# Designing an antibody Fv against a bacterial DUF6429 protein

This site on a bacterial DUF6429 domain-containing protein poses a problem of mixed chemistry. Its helices and loops carry many acidic side chains, interspersed with basic and aromatic ones. A binder has to cover the nonpolar surface while offering partners to the charges it takes out of water. All structures and outcomes here are computed predictions, and none is measured.

Target sequence: MEEKIKELTLLLMYLTSFTERGYDVKKAWKGYDFDIMNNLDEQGFINSGRNRNKSVVITEDGEKYAEELIKKYGVEQ

Starting Fv: VH: EVQLVQSGAEVKKPGASVKVSCKASGYTFTNYNMHWVRQAPGQGLEWIGYIILPILKPTYARKFQGRVTMTADTSTSTVYMELSSLRSEDTAVYYCARPLKPSHRALGYWGQGTLVTVSS VL: DVQVTQSPSSLSASVGDRVTITCRSSQSLDEDDLFNYVSWYLHKPGKAPQLLIYEDSNRASGVPDRFSGSGSGTDFTLTISSLQPEDFATYYCQQRYRSPITFGQGTKVEIK

The predicted pose of the binder on its target:
């Protein structure tokens, strides 16, 4: 169950991700469970950056993981 | 102590395939990705690709797409790189390399290298 | 793809000299402020490459303080403040923004 919640958190971050003008890096807003966010950061799927940022970067590894999760959970695109 | 121990040198003919192994020890194998880099004689370092070990998903440099396959066996903590349709220009020393940190692509730990010689 | 170009391709120097190697990227590496940096490697024939500097200026464990890195945007440098006999090698910069990871063509530092 905990692993599914982490996977779905990353997937939701990816599906609701945004890019800033002039950049091709996907970002997601902070606000998910703190322990899950820390775990995703430690595994290299997101990068939290500065403490005062309201968003995190979804890393290339995180994007690839999310693409596999789209398949796993049958998410229509 | 982090160690990456690669399989021994190989001599191949053009058109054949080679599979190089890289056995990891001294850390939690699935916490880090594994990269492959080669150096042909008289040339610089060339990135081949990497495999994301938590999900066993590889990504390859465009030059190698279609000829390279990266896999892993988590039960033996071993990563494999297979290169097919070998040509003489594939003669090189092949390295496996692990990032310094999970979210990094600075390659802090390297295998000893595997010489692959493709002779016509 | 992000390309990096080193200069010079080679140089000759004496023990004790200050050596500077430059690396220029085809795109700015400051995107989103803080995580798209270069790394520097030392490579000697018959040995695996050795990470010297990561995130532009951080020395890897065991790397002497005569090695320093700096730069931002498209321009990055590696400096060896006082060259030692063991420093004669080929040096590579590497960008890590996204796949593919790319290395510079290398700078060979030779004894004069």
């Amino acid at each position: 169950m905990e692993e599914k919640i982490k996977e779905l958190t990353l997937l939701l971050m990816y599906l609701t991700s945004f890019t800033e003008r002039g950049y091709d890096v996907k970002k997601a807003w902070k606000g998910y469970d703190f322990d899950i966010m820390n775990n995703l950061d430690e595994q290299g799927f997101i990068n939290s950056g500065r403490n005062r940022n309201k968003s995190v970067v979804i890393t290339e590894d995180g994007e690839k993981y999310a693409e596999e999760l789209i398949k796993k959970y049958g998410v229509e695109q | 102590e982090v160690q990456l121990v690669q399989s021994g040198a190989e001599v191949k003919k053009p058109g054949a395939s080679v599979k190089v192994s890289c056995k990891a020890s001294g850390y939690t194998f699935t916490n880090y990705n594994m990269h492959w880099v080669r150096q042909a004689p008289g040339q610089g370092l060339e990135w081949i690709g990497y495999i994301i070990l938590p999900i066993l998903k590889p990504t390859y440099a465009r030059k190698f797409q279609g000829r390279v396959t990266m896999t892993a066996d988590t039960s033996t903590s071993t990563v494999y790189m297979e290169l097919s349709s070998l040509r003489s220009e594939d003669t090189a020393v092949y390295y496996c390399a692990r990032p310094l940190k999970p979210s990094h692509r600075a390659l802090g730990y390297w295998g000893q290298g595997t010489l692959v010689t493709v002779s016509s | 793809d992000v390309q990096v170009t080193q200069s010079p391709s080679s140089l000759s120097a004496s023990v004790g000299d200050r050596v500077t190697i430059t690396c220029r990227s085809s795109q700015s590496l400051d995107e989103d402020d803080l995580f798209n940096y270069v790394s520097w490697y030392l490579h000697k024939p018959g040995k695996a490459p050795q990470l010297l500097i990561y995130e532009d200026s951080n020395r890897a464990s065991g790397v002497p303080d005569r090695f320093s890195g700096s730069g931002s945007g498209t321009d990055f440098t590696l400096t060896i403040s006082s060259l030692q006999p063991e420093d004669f090698a080929t040096y590579y910069c590497q960008q890590r923004y996204r796949s593919p990871i790319t290395f510079g063509q290398g700078t060979k530092v030779e004894i004069k």

The prefixes H: and L: mark the binder's heavy and light chains, and target residues have no prefix. Numbering is sequential along each chain. Each mutant is built on and compared with the reference, the best design so far.

## Heavy-chain loops along the target helix

H:I55->E underperforms the starting reference in silico. This CDR-H2 isoleucine rests against Y65, whereas the mutant has no reliably predicted pose. A carboxylate is probably a poor substitute for a nonpolar contact, especially with acidic E68 nearby.

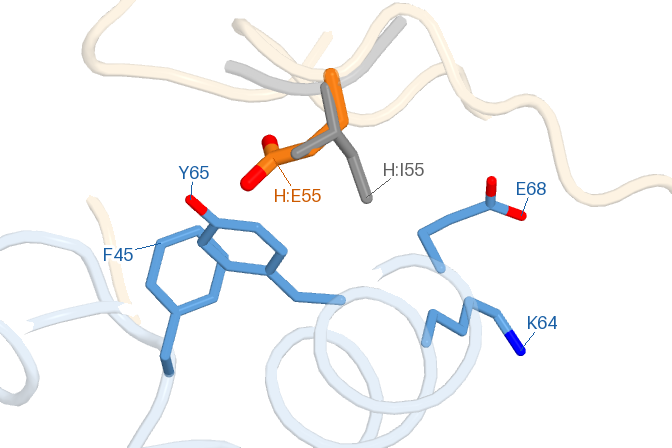
H:I55->E laid onto the earlier pose, with the old side chain in gray, the new one in orange, and target F45, K64, Y65 and E68 in blue. Here and below, any dashes link polar atoms that lie close in one sampled model; the text follows the consensus of the predictions, so the two can differ.

With H:S103->L + H:R105->S in CDR-H3, the modelled interaction gets weaker. H:S103 only grazes D41 and G44, but H:R105 forms salt bridges with both E60 and D61. The mutant cannot be placed with confidence. Loss of the positive charge is the likelier cause, although the two mutations are not tested separately.

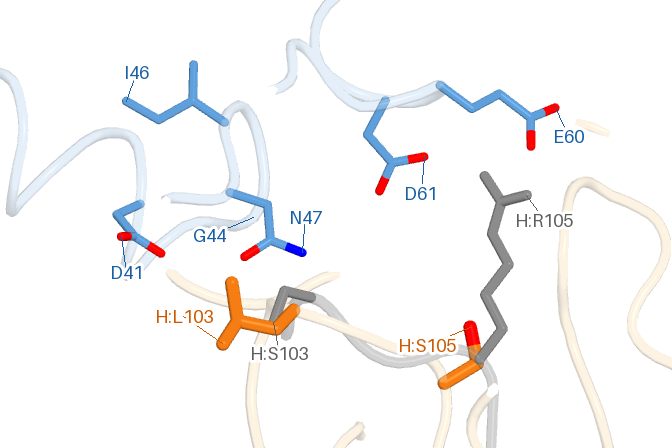
H:S103->L + H:R105->S, with target D41, G44, E60 and D61.

H:Y50->A also weakens the modelled interaction. The CDR-H2 tyrosine lies against D61 and hydrogen-bonds to it. No dependable pose emerges with alanine, which presumably lacks both the reach and the hydroxyl needed here.

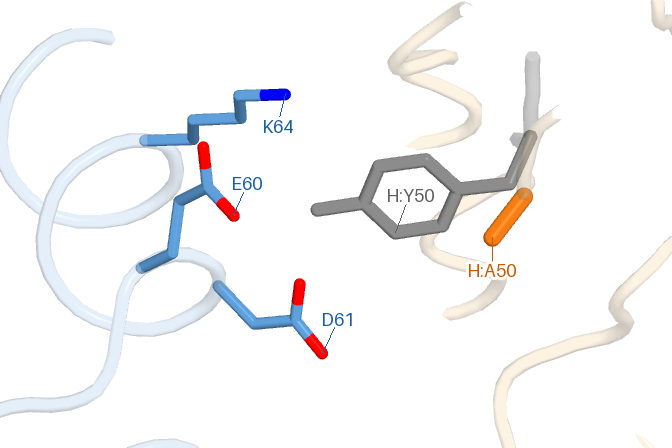
H:Y50->A beside target E60, D61 and K64.

The H:I52->T mutant underperforms in silico. In the reference, this CDR-H2 isoleucine nestles against F45, D61 and K64. The mutant's placement is uncertain, but the smaller, more polar threonine probably covers the ring and the neighboring side-chain carbons less well.

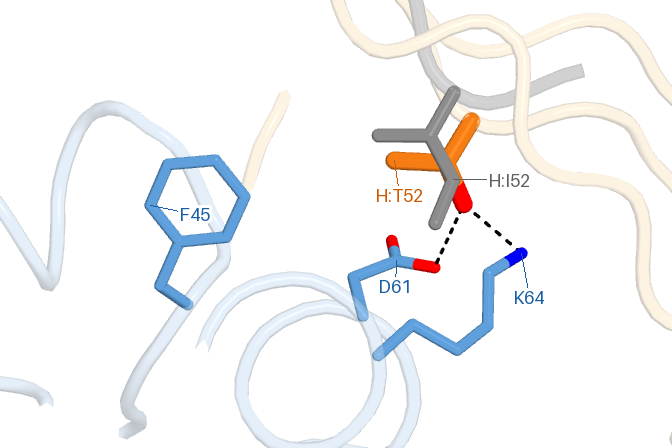
H:I52->T among target F45, D61 and K64.

H:Y50->R gives a weaker modelled interaction. Arginine could in principle replace the tyrosine's hydrogen bond to D61 with a salt bridge, yet no trustworthy pose results. Together with the alanine mutant, this suggests that the tyrosine's shape and hydroxyl placement matter more than an opposite charge.

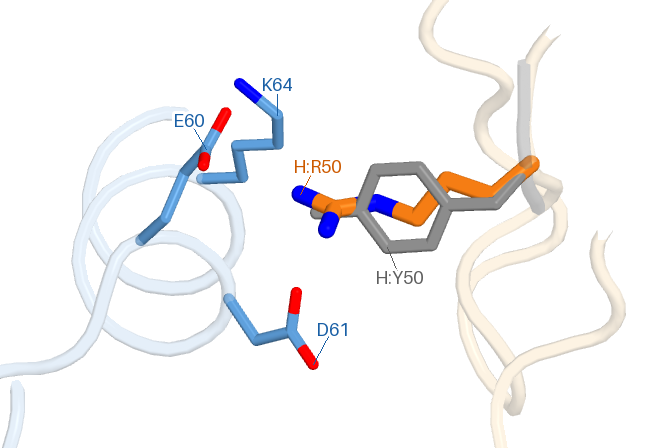
H:Y50->R laid onto the earlier pose, near target E60, D61 and K64.

## The light-chain loops

L:R98->W, in CDR-L3, underperforms in silico. The arginine leans on E60 and forms a salt bridge with E63. The mutant's pose is unresolved, but tryptophan cannot supply that charge pair, and its rigid ring may fit poorly between the acids.

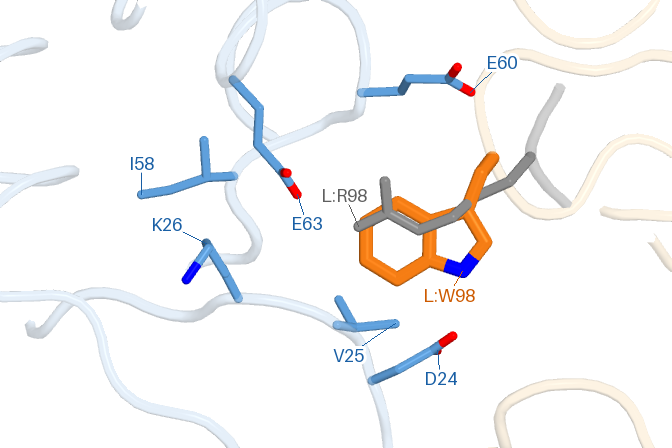
L:R98->W laid onto the earlier pose, with target V25, I58, E60 and E63.

With L:D32->E in CDR-L1, the modelled interaction gets stronger, and this mutant becomes the reference. The aspartate just brushes Y23, while the glutamate, one methylene longer, comes close to E20. That approach of like charges would ordinarily be unfavorable, so these contacts do not explain the gain.

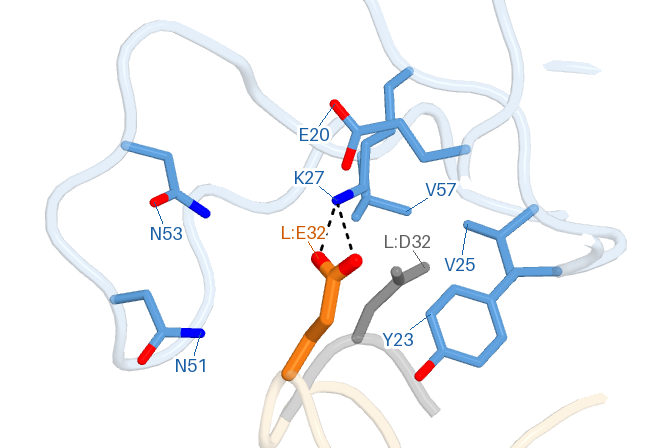
L:D32->E, with target E20, Y23, V25 and N51.

Repeated on the new reference, L:R98->W again weakens the modelled interaction. The arginine still contacts E60 and pairs with E63, and the tryptophan mutant again lacks a reliable pose. The change in CDR-L1 does not appear to make this arginine dispensable.

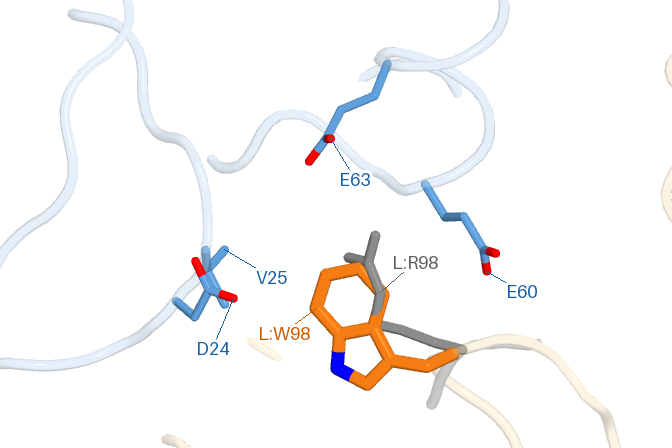
L:R98->W near target D24, V25, E60 and E63.

L:L29->I performs about as well as the reference in silico and is not kept. Neither isomer makes a lasting target contact from this CDR-L1 position, which is consistent with the unchanged outcome.

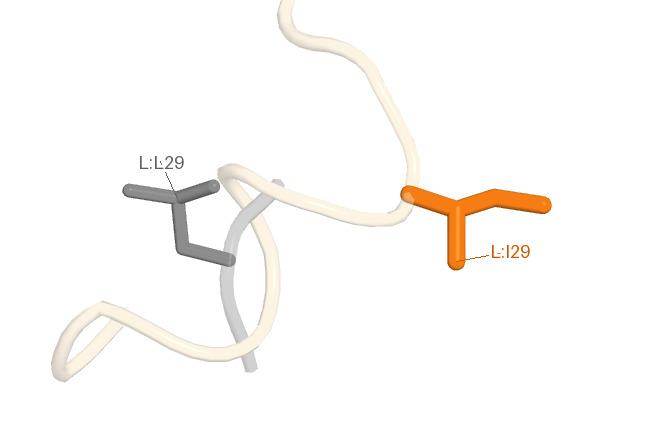
L:L29->I, with the old binder laid onto the new pose and no target residue close enough to draw.

L:E32->I leaves the modelled interaction about the same, so glutamate stays. Isoleucine removes the like-charge approach to E20 and lightly touches V25, while elsewhere H:P102 loses its contact with E42. A negative charge therefore seems unnecessary at this light-chain position. The earlier gain may owe more to replacing aspartate than to anything particular about glutamate.

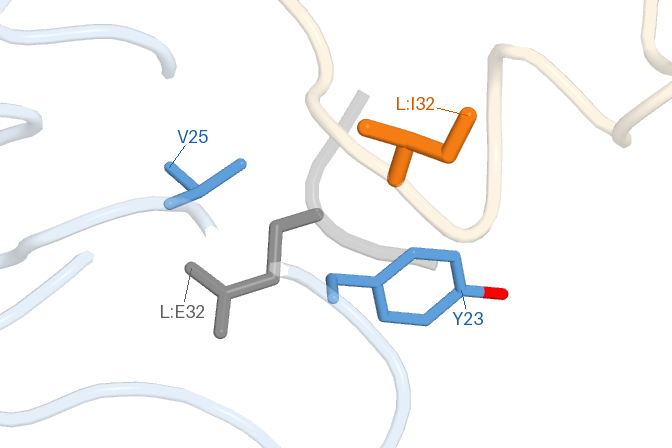
L:E32->I beside target Y23 and V25, with the old binder laid onto the new pose.

L:L34->W + L:S99->N underperforms by a wide margin in silico. In the reference, L:L34 of CDR-L1 sits against the strand residue V57, and L:S99 of CDR-L3 hydrogen-bonds to E60 through both backbone and side chain. The mutant yields no credible pose. Tryptophan may crowd the strand and asparagine may disturb the bonds to E60, but their shares of the loss cannot be separated.

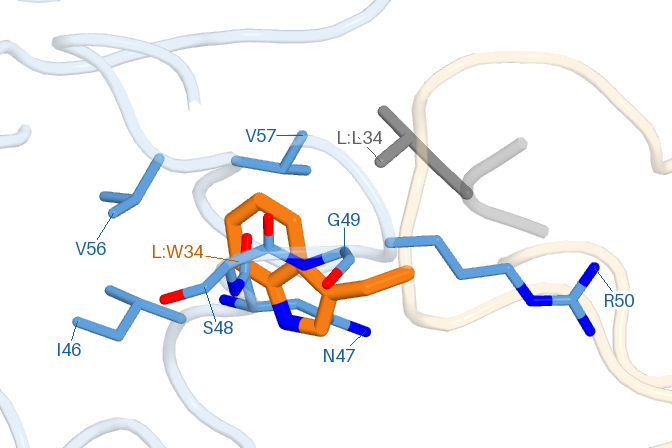
L:L34->W laid onto the earlier pose, with target N47, R50, V56 and V57.

## CDR-H2 and the rim of the interface

H:I52->M + H:K57->R outperforms the reference in silico, and both mutations are carried forward. Methionine lies against D61 and K64, as the isoleucine does in the outgoing reference. Arginine keeps the lysine's salt bridges to E67 and E68 and its contact with K64, though it no longer packs against E68.

Around them, H:Y50 gains a hydrogen bond to K64 and H:I55 settles against E68. Packing is lost between H:Y50 and D61, H:P54 and F45, and H:P102 and E42. A flexible methionine and a broad guanidinium group may let the loop sit differently along the helix, but neither mutation can be credited alone.

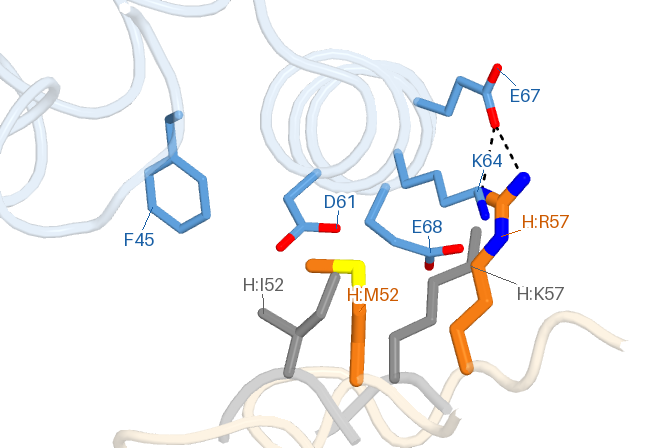
H:I52->M + H:K57->R, with target F45, D61, K64, E67 and E68.

H:P54->I strengthens the modelled interaction and gives the next reference. The proline has no persistent target contact at this stage, whereas isoleucine reaches lightly to Q43, F45 and Y65. Meanwhile the hydrogen bond from H:Y50 to K64 disappears. Extra nonpolar cover near the aromatic residues may help, as may release of proline's backbone constraint, but such faint contacts explain little on their own.

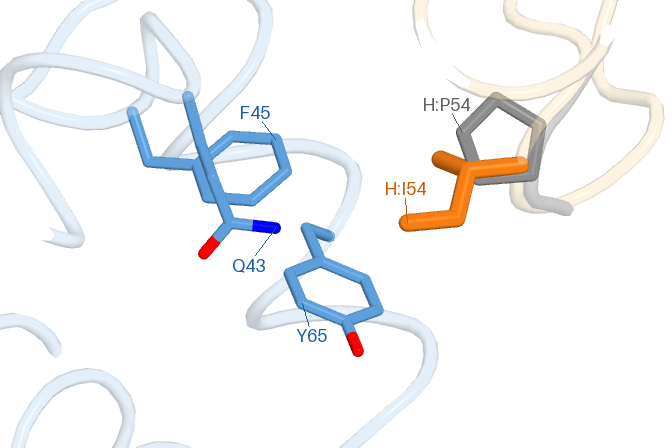
H:P54->I beside target Q43, F45 and Y65.

H:H104->Q makes no appreciable difference in silico, and histidine is retained. Neither side chain engages the target steadily from this CDR-H3 position, even though it adjoins the salt-bridging H:R105.

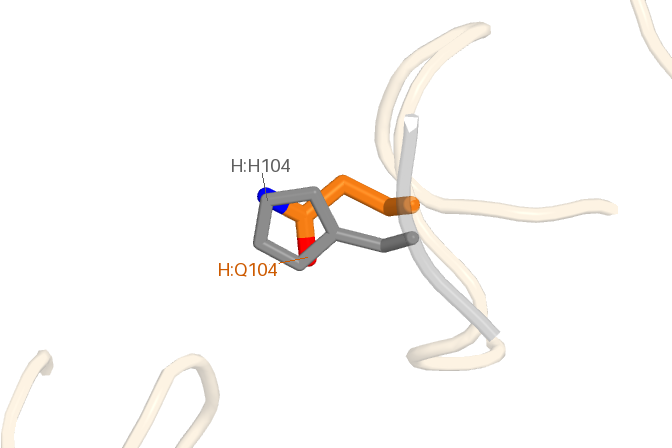
H:H104->Q, with no target residue near enough to be drawn.

When L:L29->I is tried on this reference, the modelled interaction again holds level. Both residues remain without stable target contacts, and leucine stays.

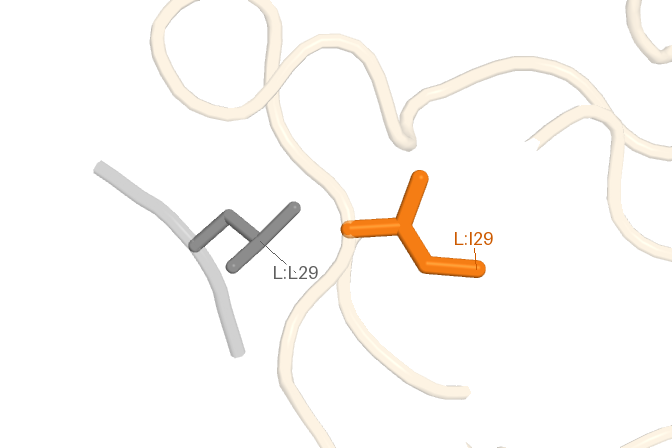
L:L29->I, showing the old binder laid onto the new pose, with no target residue in drawing range.

## The whole interface

The best design carries H:I52->M + H:P54->I + H:K57->R + L:D32->E. It far outperforms the starting Fv in silico, and its interface is predicted with confidence.

Final Fv: VH: EVQLVQSGAEVKKPGASVKVSCKASGYTFTNYNMHWVRQAPGQGLEWIGYIMLIILRPTYARKFQGRVTMTADTSTSTVYMELSSLRSEDTAVYYCARPLKPSHRALGYWGQGTLVTVSS VL: DVQVTQSPSSLSASVGDRVTITCRSSQSLDEEDLFNYVSWYLHKPGKAPQLLIYEDSNRASGVPDRFSGSGSGTDFTLTISSLQPEDFATYYCQQRYRSPITFGQGTKVEIK

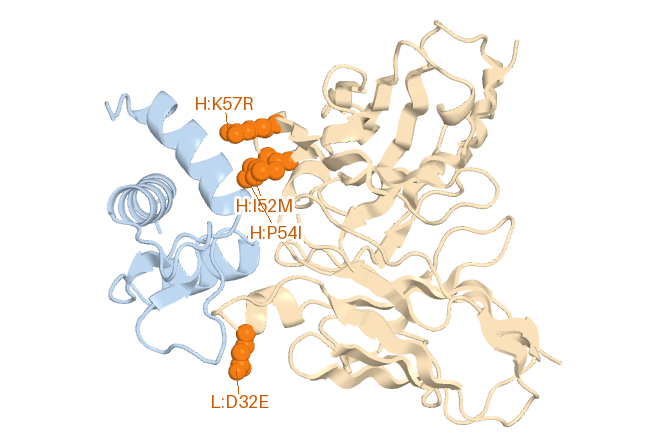
The final complex, with the target in pale blue, the binder in pale orange, and side chains that differ from the start as orange spheres.

The predictions favor a binder that lines the acidic helix with positive charges and hydrogen-bond donors. In the final model, H:R105 pairs with E60 and D61, L:R98 with E63, and H:R57 with E67 and E68. H:Y50 hydrogen-bonds to E60 and D61, supported by the small polar residues H:N33 at D61, L:S99 at E60 and H:T59 at K64.

Beside this polar network, the predictions favor aliphatic or similarly nonpolar side chains in CDR-H2: H:M52 against D61 and K64, H:I55 against K64, Y65 and E68, and H:I54 near the aromatic patch. CDR-L1 adds hydrogen bonds from the L:D30 backbone to Y23, from L:Y37 to N47, and from L:E32 to N51. Isoleucine does about as well as L:E32 in an earlier reference, so that last bond may be optional. Conservative changes at L:L29 and H:H104 make little predicted difference.

The models argue against glutamate in place of H:I55, threonine at the H:M52 position, and alanine or arginine in place of H:Y50. They also disfavor trading L:R98 for tryptophan. On the less direct evidence of paired mutations, they discourage removing H:R105 or enlarging L:L34 and L:S99 together. On this acidic surface, positive charge is expected to help only where the side chain's shape also fits.